The target was an SMI1/KNR4 family protein from Pseudomonas aeruginosa. Its site combined a helical surface of charged and hydrophobic side chains with neighbouring loops bearing acidic and aromatic residues.

Target sequence: MPYSRGGRFLSIGEIARESKLWSNLLNTGAFKGFKPEPQSGVAATWWSDLWIPFAANDEGDCICLDLEPAAEGAKGQVIQVWHDDGGREVLAGSFEKFVSDILR

Starting antibody Fv: VH: QVQLVQSGAEVKKPGASVKVSCKASGYTFRFYTIHWVRQAPGQGLEWMGNINPYNGDTNYAEKFKNRVTMTRDTSISTAYMELSRLRSDDTAVYYCARGLPVISLNYWGQGTLVTVSS VL: DIVMTQSPLSLPVTPGEPASISCRSSQNLDDDDVYYVLEWYLQKPGQSPQLLIYKDSWRKSGVPDRFSGSGSGTDFTLKISRVEAEDVGVYYCFQTAKSPPTFGQGTKVEIK

Backbone model:
């Protein structure tokens, strides 16, 4: 089942390309002045290269493994990244939990 | 629902200017680039330029750089394209389109016919 | 500027049969780690263009799976596995790898 705005899981090659796209956007200043509004446990940034996008949709959003959370977060937690909103929500404490939740 | 609604058709004389508006709704205007694309009668699509509504930065195709100005008013979610020193070969339908870096033109306005004739 | 050359320019098709549209760029579009360089648009008669394929091969939400995009470097292809009457119109490729982004000249698909 896809997640709330539609979308699909990415292959390993697609993950690498998506990650590079977001990194290029960050490095070229595309998010300059954007104000992140993360949930507790997620770093206060619009994008991080340590967020591994493993699902994406055609609205520009992605779902990531978070490999460097803020102090209250769990490494490997699954987070929602919106392209048009500063919210960064924890969807699950691990990839296994995330997959288990969407298979219900 | 995402919508881009453009201003109505215009008839202009050579040498005049035209300003086409593109009012956006159904999404957060400042996060999406607005592109302008024109299509002369019976011909293909031609990219003119874009504007980043967040900061107002523009990029123009070299062909139009000296005659086009793209602006926006974020308070009313509206983008504008003004083309000056019109010639008869500027007769075209002018489209606005919304996009992201990886989905350049994912929603389009209905188009605005601009006719330039003496 | 990058020139995108489409072939054929006119493509009469029989409903139910496959169709294929080629788009070639004047320069390599995916060198130096540039990814997601090509999109495909359909302009149905009397309508604004609509996005079909982005990120080289990803179908936009709502686009039927009979449409597929492929290719890299200088050669890109849009395929329609079984053409339907609603697929008539002009198809454009659009490259975003090099500034300025540029369209191909269009391929008119019509029922014969």
């Amino acid at each position: 089942m896809p997640y709330s705005r539609g979308g699909r899981f990415l292959s390993i090659g697609e993950i690498a390309r998506e990650s590079k796209l977001w990194s290029n956007l960050l490095n070229t200043g595309a998010f300059k002045g954007f104000k992140p509004e993360p949930q507790s446990g997620v770093a206060a940034t619009w994008w991080s290269d340590l967020w591994i996008p493993f699902a994406a949709n055609d609205e520009g959003d992605c779902i990531c493994l978070d490999l460097e959370p803020a102090a209250e977060g769990a490494k490997g937690q699954v987070i929602q990244v919106w392209h048009d909103d500063g919210g960064r929500e924890v969807l699950a404490g691990s990839f296994e939990k995330f997959v288990s939740d969407i298979l219900r | 629902q995402v919508q881009l609604v453009q201003s109505g058709a215009e008839v202009k004389k050579p040498g005049a200017s035209v300003k086409v508006s593109c009012k956006a709704s159904g999404y957060t205007f400042r996060f999406y680039t607005i592109h302008w694309v024109r299509q002369a009668p019976g011909q293909g699509l031609e990219w003119m330029g874009n504007i980043n509504p967040y900061n107002g930065d523009t990029n123009y195709a070299e062909k139009f750089k000296n005659r086009v100005t793209m602006t926006r008013d974020t308070s009313i979610s509206t983008a504008y394209m003004e083309l000056s020193r019109l010639r008869s070969d500027d007769t075209a339908v002018y489209y606005c389109a919304r996009g992201l870096p990886v989905i350049s033109l994912n929603y389009w306005g209905q188009g605005t016919l601009v006719t330039v004739s003496s | 500027d990058i020139v995108m050359t489409q072939s054929p320019l006119s493509l009469p098709v029989t409903p139910g049969e496959p169709a294929s549209i080629s788009c070639r760029s004047s320069q390599n579009l995916d060198d130096d780690d540039v990814y997601y360089v090509l999109e495909w648009y359909l302009q149905k008669p009397g309508q604004s263009p609509q996005l079909l394929i982005y990120k080289d091969s990803w179908r936009k939400s709502g686009v039927p799976d009979r449409f597929s995009g492929s290719g890299s470097g200088t050669d890109f292809t849009l395929k329609i596995s079984r053409v339907e009457a609603e697929d008539v119109g002009v198809y454009y490729c659009f490259q975003t790898a090099k500034s300025p982004p540029t369209f191909g000249q269009g391929t008119k698909v019509e029922i014969k």

All structures and binding effects described here came from computational prediction, not from experiment. Residues are numbered sequentially along each chain, and antibody residues are marked heavy or light.

## Candidate 1

With heavy Val102Lys in CDR-H3, the antibody was predicted to bind much more tightly than the starting design. Both side chains lay against target Leu21, so that contact did not explain the gain. Elsewhere, heavy Tyr32 gained hydrogen bonds to target Glu59 and Asp84, and heavy Leu100 reached target Glu59, suggesting a better fit against the acidic loops. This became the running best.

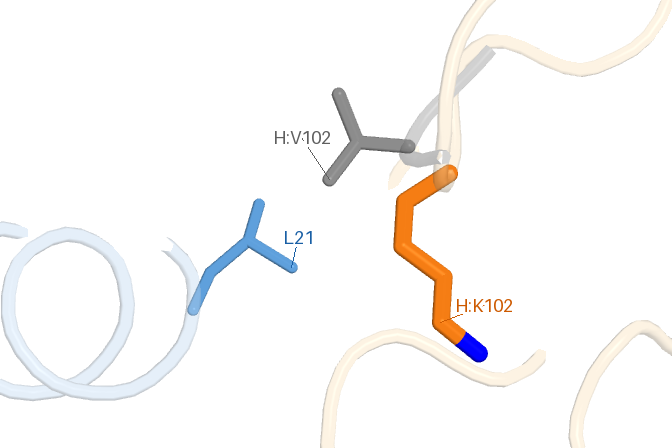
Heavy Val102Lys beside target Leu21, with the old side chain gray, the new one orange and the target residue blue. Throughout, dashed lines are the polar contacts of just the one model drawn; the text follows the consensus of the predictions, so the two can differ.

## Candidate 2

Heavy Phe31Ile, heavy Ile103Ser and light Tyr54Glu together scored far below the running best. Heavy Phe31 had rested against target Phe34, Trp46 and Asp84, and the other two residues against target Asp58. The variant could not be placed reliably, leaving its contacts unknown, although a glutamate near that aspartate might have been repelled.

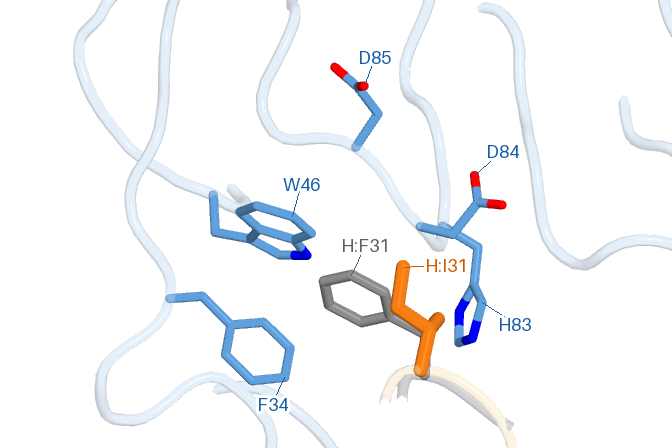
Heavy Phe31Ile, overlaid on the earlier pose, near target Phe34, Trp46 and Asp84.

## Candidate 3

Pairing heavy Leu100Asn with heavy Asn106Gln left the design far behind in the prediction. In CDR-H3, the leucine had contacted target Glu59 and His83, while heavy Asn106 had hydrogen-bonded to the backbone of target Asp58. No dependable complex emerged to show what replaced these interactions.

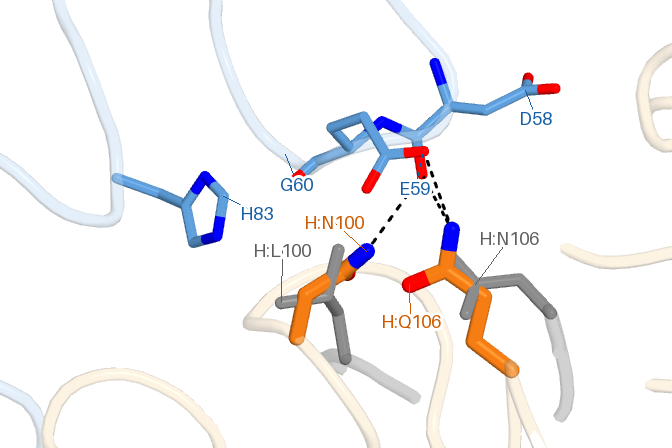
Heavy Leu100Asn and Asn106Gln with target Asp58, Glu59, Gly60 and His83.

## Candidate 4

The heavy mutations Pro101Leu, Ile103Val and Ser104Ala gave a design predicted to bind much more weakly. Heavy Leu101 kept the proline's contact with target Leu25 and added Trp22, but the shorter heavy Val103 lost target Asp58. Heavy position 104 made no lasting contact in either form. Heavy Leu100 traded target His83 for Asp58 and Gly60, and heavy Lys102 left target Leu21, suggesting an unfavourable rearrangement of CDR-H3.

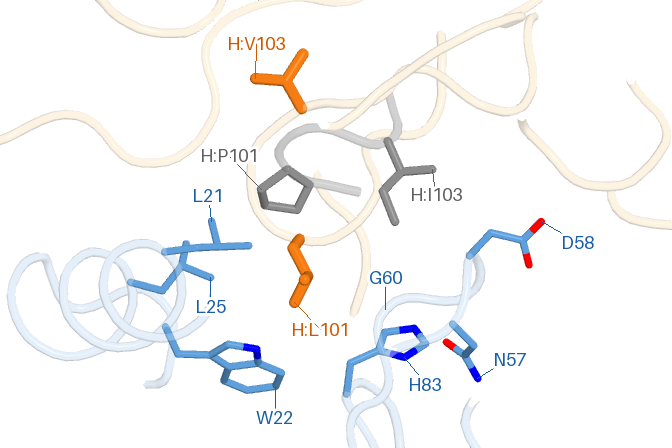
Heavy Pro101Leu and Ile103Val near target Leu21, Trp22, Leu25 and Asp58.

## Candidate 5

A candidate carrying heavy Phe31Leu, heavy Tyr54Glu and light Tyr35Phe scored far below the running best. Heavy Leu31 lost target Trp46 and a backbone hydrogen bond to target His83, and heavy Glu54 gave up the tyrosine's contact with target Phe34. Light Phe35 still met target Arg17 and Lys20. Removing two rings from the target's aromatic patch was a plausible cause.

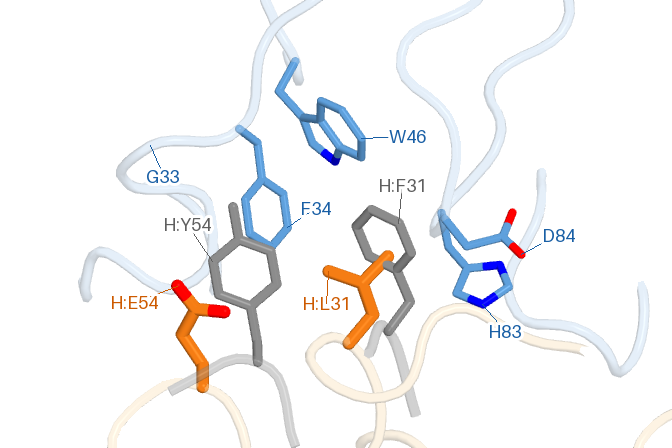
Heavy Phe31Leu and Tyr54Glu around target Gly33, Phe34 and Trp46.

## Candidate 6

Heavy Phe31Lys, light Tyr54Gln and light Trp58Ser came out behind in the prediction. The lysine formed a salt bridge with target Asp85 and a hydrogen bond to the Asp84 backbone, but abandoned Phe34 and Trp46. The glutamine bonded to the backbone of target Asp58. Where light Trp58 had covered target Leu10, Glu14, Glu18 and Ala56, serine only grazed Arg8. The new polar contacts apparently did not repay the lost aromatic packing.

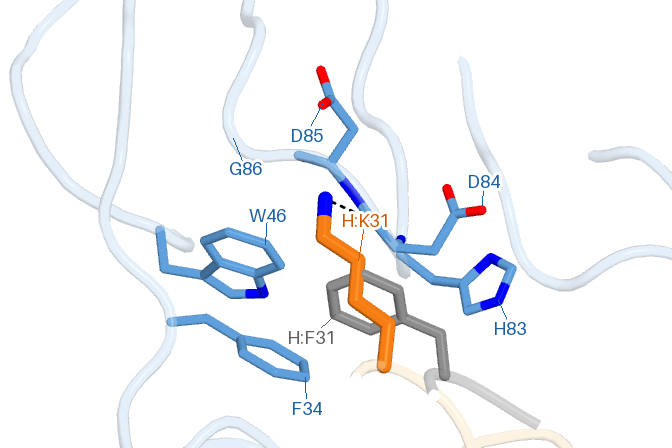
Heavy Phe31Lys among target Phe34, Trp46, Asp84 and Asp85.

## Candidate 7

With heavy Phe31His, light Tyr36Asp and light Trp58Lys, the antibody was predicted to bind far more weakly. Light Tyr36 had lain against target Arg17, Glu18 and Leu21 and hydrogen-bonded to Glu18, which an aspartate might repel. All three mutations made aromatic contact residues more polar, but the modelled placement was too uncertain to interpret.

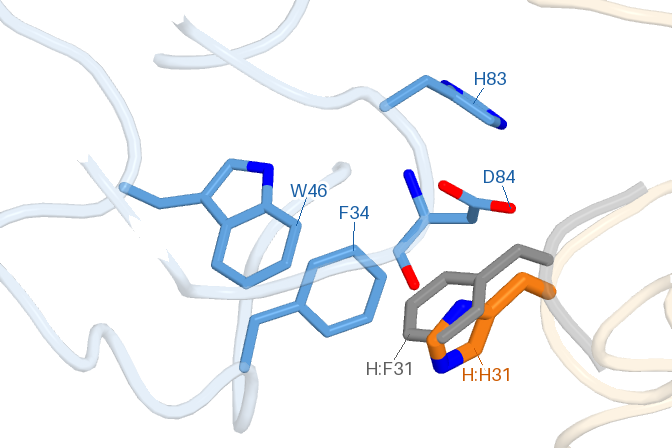
Heavy Phe31His, superimposed on the earlier pose, with target Phe34, Trp46, His83 and Asp84.

## Candidate 8

On its own, heavy Leu100Asn scored far below the running best. As in candidate 3, no reliable binding arrangement was found, so this mutation sufficed to cause the drop in this background. Leucine's packing against target Glu59 and His83 may have been steadying the loop.

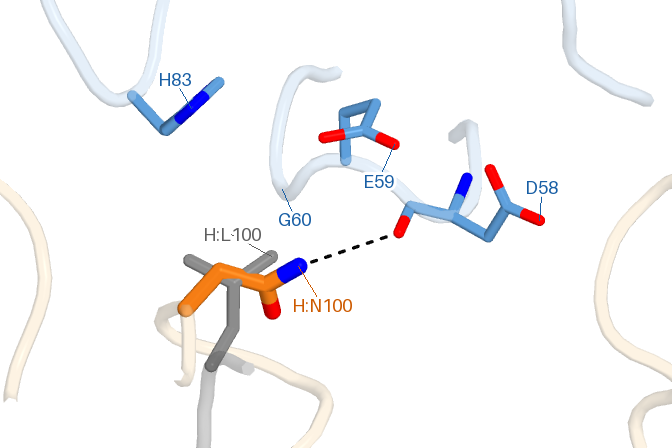
Heavy Leu100Asn beside target Asp58, Glu59, Gly60 and His83.

## Candidate 9

The prediction put heavy Tyr32Asn with light Tyr54Leu behind the running best. Heavy Asn32 hydrogen-bonded to target His83 but lost the tyrosine's bonds to Glu59 and Asp84, along with its ring packing. Light Leu54 retained contact with target Asp58, whereas heavy Ile103 and Asn106 lost theirs. Gains elsewhere, including a bond from heavy Tyr107 to target Glu59, seemingly did not compensate.

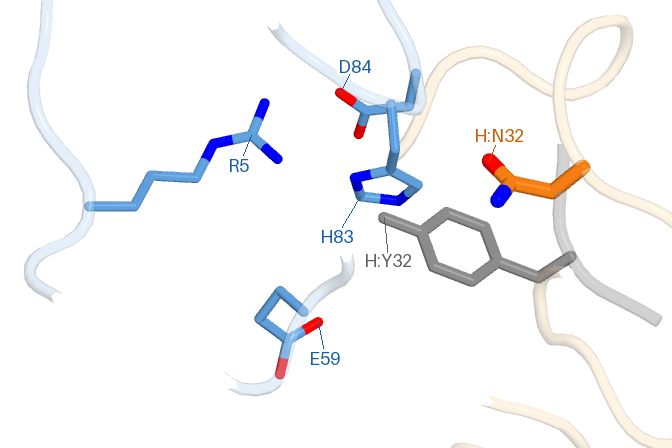
Heavy Tyr32Asn with target Glu59, His83 and Asp84.

## Candidate 10

Combining heavy Tyr32Phe, Asn106Leu and Tyr107Arg yielded a design predicted to bind much more weakly. The first two mutations removed groups that had hydrogen-bonded to the target's acidic loops, while heavy Tyr107 had only brushed target Glu59. Those losses may have mattered, but the new complex was too uncertain to confirm this.

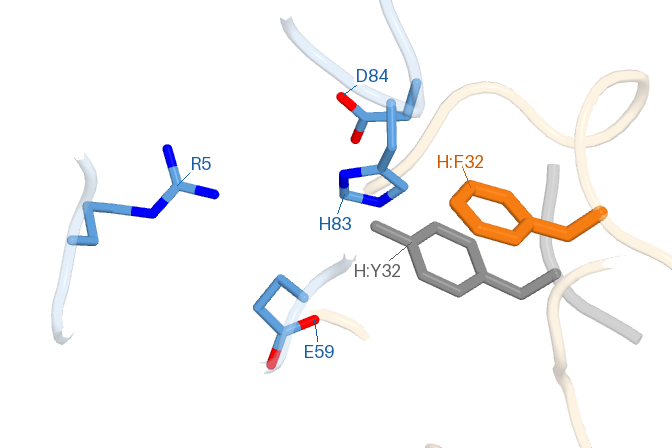
Heavy Tyr32Phe near target Arg5, Glu59, His83 and Asp84.

## Candidate 11

Heavy Tyr32His, heavy Leu100Asn and the reversion heavy Lys102Val together came out ahead in the prediction. Heavy His32 touched and hydrogen-bonded to target His83, and heavy Asn100 bonded to the backbone of target Asp58 and Glu59. Heavy Val102 now sat against target Asp58 and Gly60. Heavy Pro101 also moved from target Leu25 to Trp22, and heavy Asp57 gained a salt bridge with target Lys32.

The asparagine that had been so costly in candidate 8 was thus accommodated, perhaps because smaller neighbours let its amide reach the target backbone. All three mutations were carried forward in the new running best.

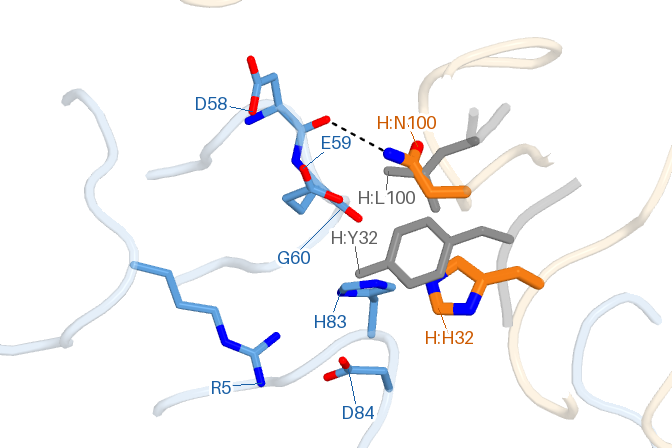
Heavy Leu100Asn and Tyr32His alongside target Asp58, Glu59 and His83.

## Candidate 12

Heavy Thr28Gly, Ser104Ala and Asn106Gln scored about level with the running best and were not retained. The longer heavy Gln106 turned marginal contact with target Asp58 and Glu59 into a hydrogen bond to Glu59. Heavy Gly28 lost a faint contact with target Asp84, and heavy position 104 remained disengaged. The effects were either small or offsetting.

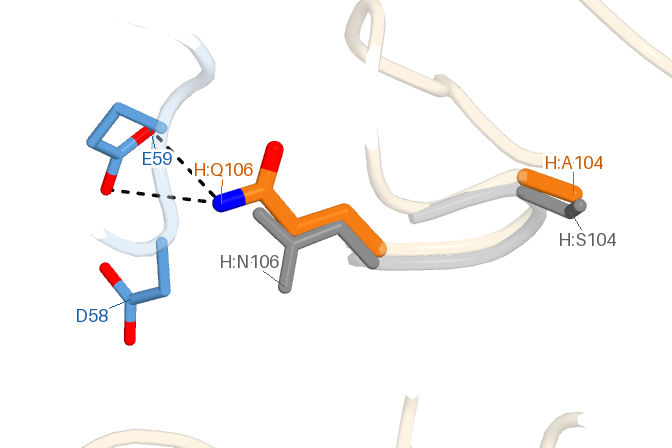
Heavy Asn106Gln and Ser104Ala with target Asp58 and Glu59.

## Candidate 13

Heavy Asn106Gln joined to light Pro101Leu was predicted to bind more tightly, and both mutations entered the running best. The glutamine again bonded to target Glu59, and heavy Val102 added contact with target Leu21. Light position 101, in CDR-L3, had no persistent target contact before or after, so any contribution was presumably indirect. Neither mutation was tested alone.

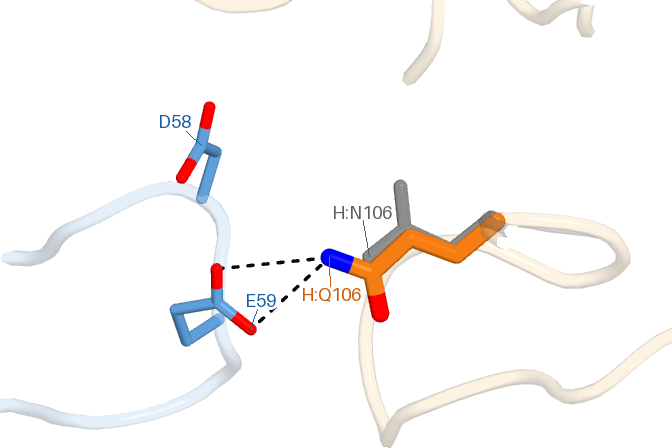
Heavy Asn106Gln next to target Asp58 and Glu59.

## Candidate 14

Heavy Pro101Ala with light Asp33Asn fell far behind in the prediction. The proline had fitted against target Trp22, Gly60 and His83, of which alanine kept only Trp22. Light position 33 skimmed target Lys20 either way. In CDR-H2, heavy Asn52, Tyr54 and Asn55 lost hydrogen bonds to the backbone of target Ala30, Lys35 and Lys32, respectively. The rigid proline ring may have helped seat the wider interface.

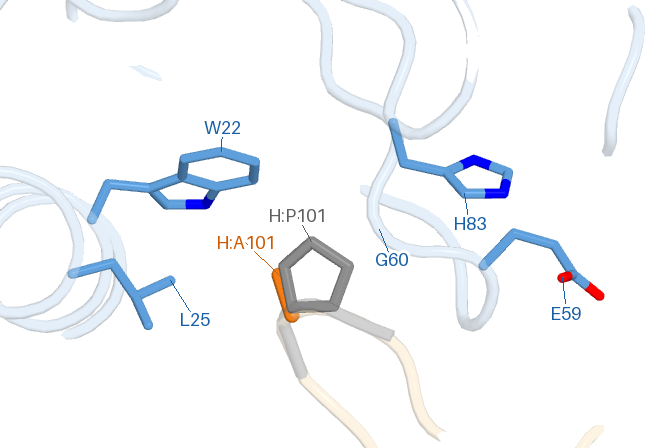
Heavy Pro101Ala amid target Trp22, Gly60 and His83.

## Candidate 15

The single mutation heavy Phe31Leu scored below the running best. Leucine preserved contact with target Phe34 and Asp84 but not Trp46, and the same CDR-H2 hydrogen bonds disappeared as in candidate 14. Hydrophobicity alone appeared insufficient here without the reach of the phenyl ring.

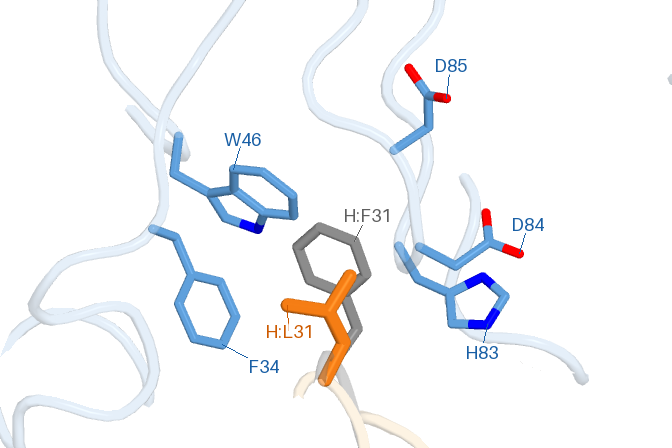
Heavy Phe31Leu facing target Phe34, Trp46 and Asp84.

## Final design and target preferences

Candidate 13 was the best overall and was predicted to bind far more tightly than the start. It carried heavy Tyr32His, Leu100Asn and Asn106Gln, plus light Pro101Leu.

Final sequence: VH: QVQLVQSGAEVKKPGASVKVSCKASGYTFRFHTIHWVRQAPGQGLEWMGNINPYNGDTNYAEKFKNRVTMTRDTSISTAYMELSRLRSDDTAVYYCARGNPVISLQYWGQGTLVTVSS VL: DIVMTQSPLSLPVTPGEPASISCRSSQNLDDDDVYYVLEWYLQKPGQSPQLLIYKDSWRKSGVPDRFSGSGSGTDFTLKISRVEAEDVGVYYCFQTAKSPLTFGQGTKVEIK

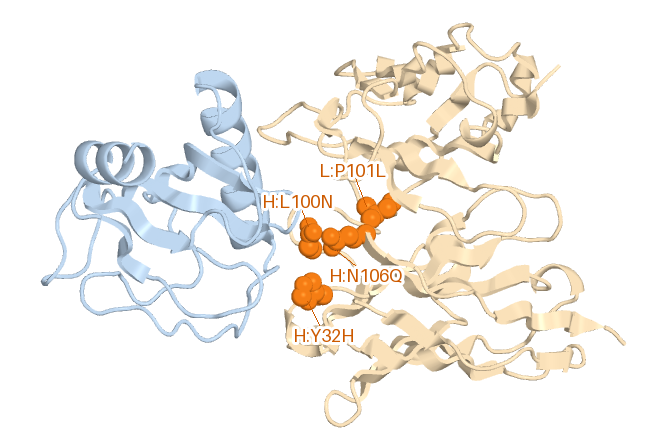
The final complex, with the target pale blue, the antibody pale orange and side chains differing from the start as orange spheres.

The predictions favoured aromatic packing combined with hydrogen bonding to the acidic loops. The clearest preference was phenylalanine at heavy 31, against target Phe34 and Trp46. Combined mutations also supported keeping heavy Tyr54 on that patch, light Tyr36 and Trp58 along the helical surface, heavy Pro101 against target Trp22, and heavy Ile103 against target Asp58.

Around target Asp58, Glu59 and His83, the favoured set was polar heavy His32, Asn100 and Gln106 with a compact heavy Val102. The predictions argued against trading the outer aromatic residues for small or charged ones, even when a salt bridge resulted, and against introducing heavy Asn100 without its accompanying changes.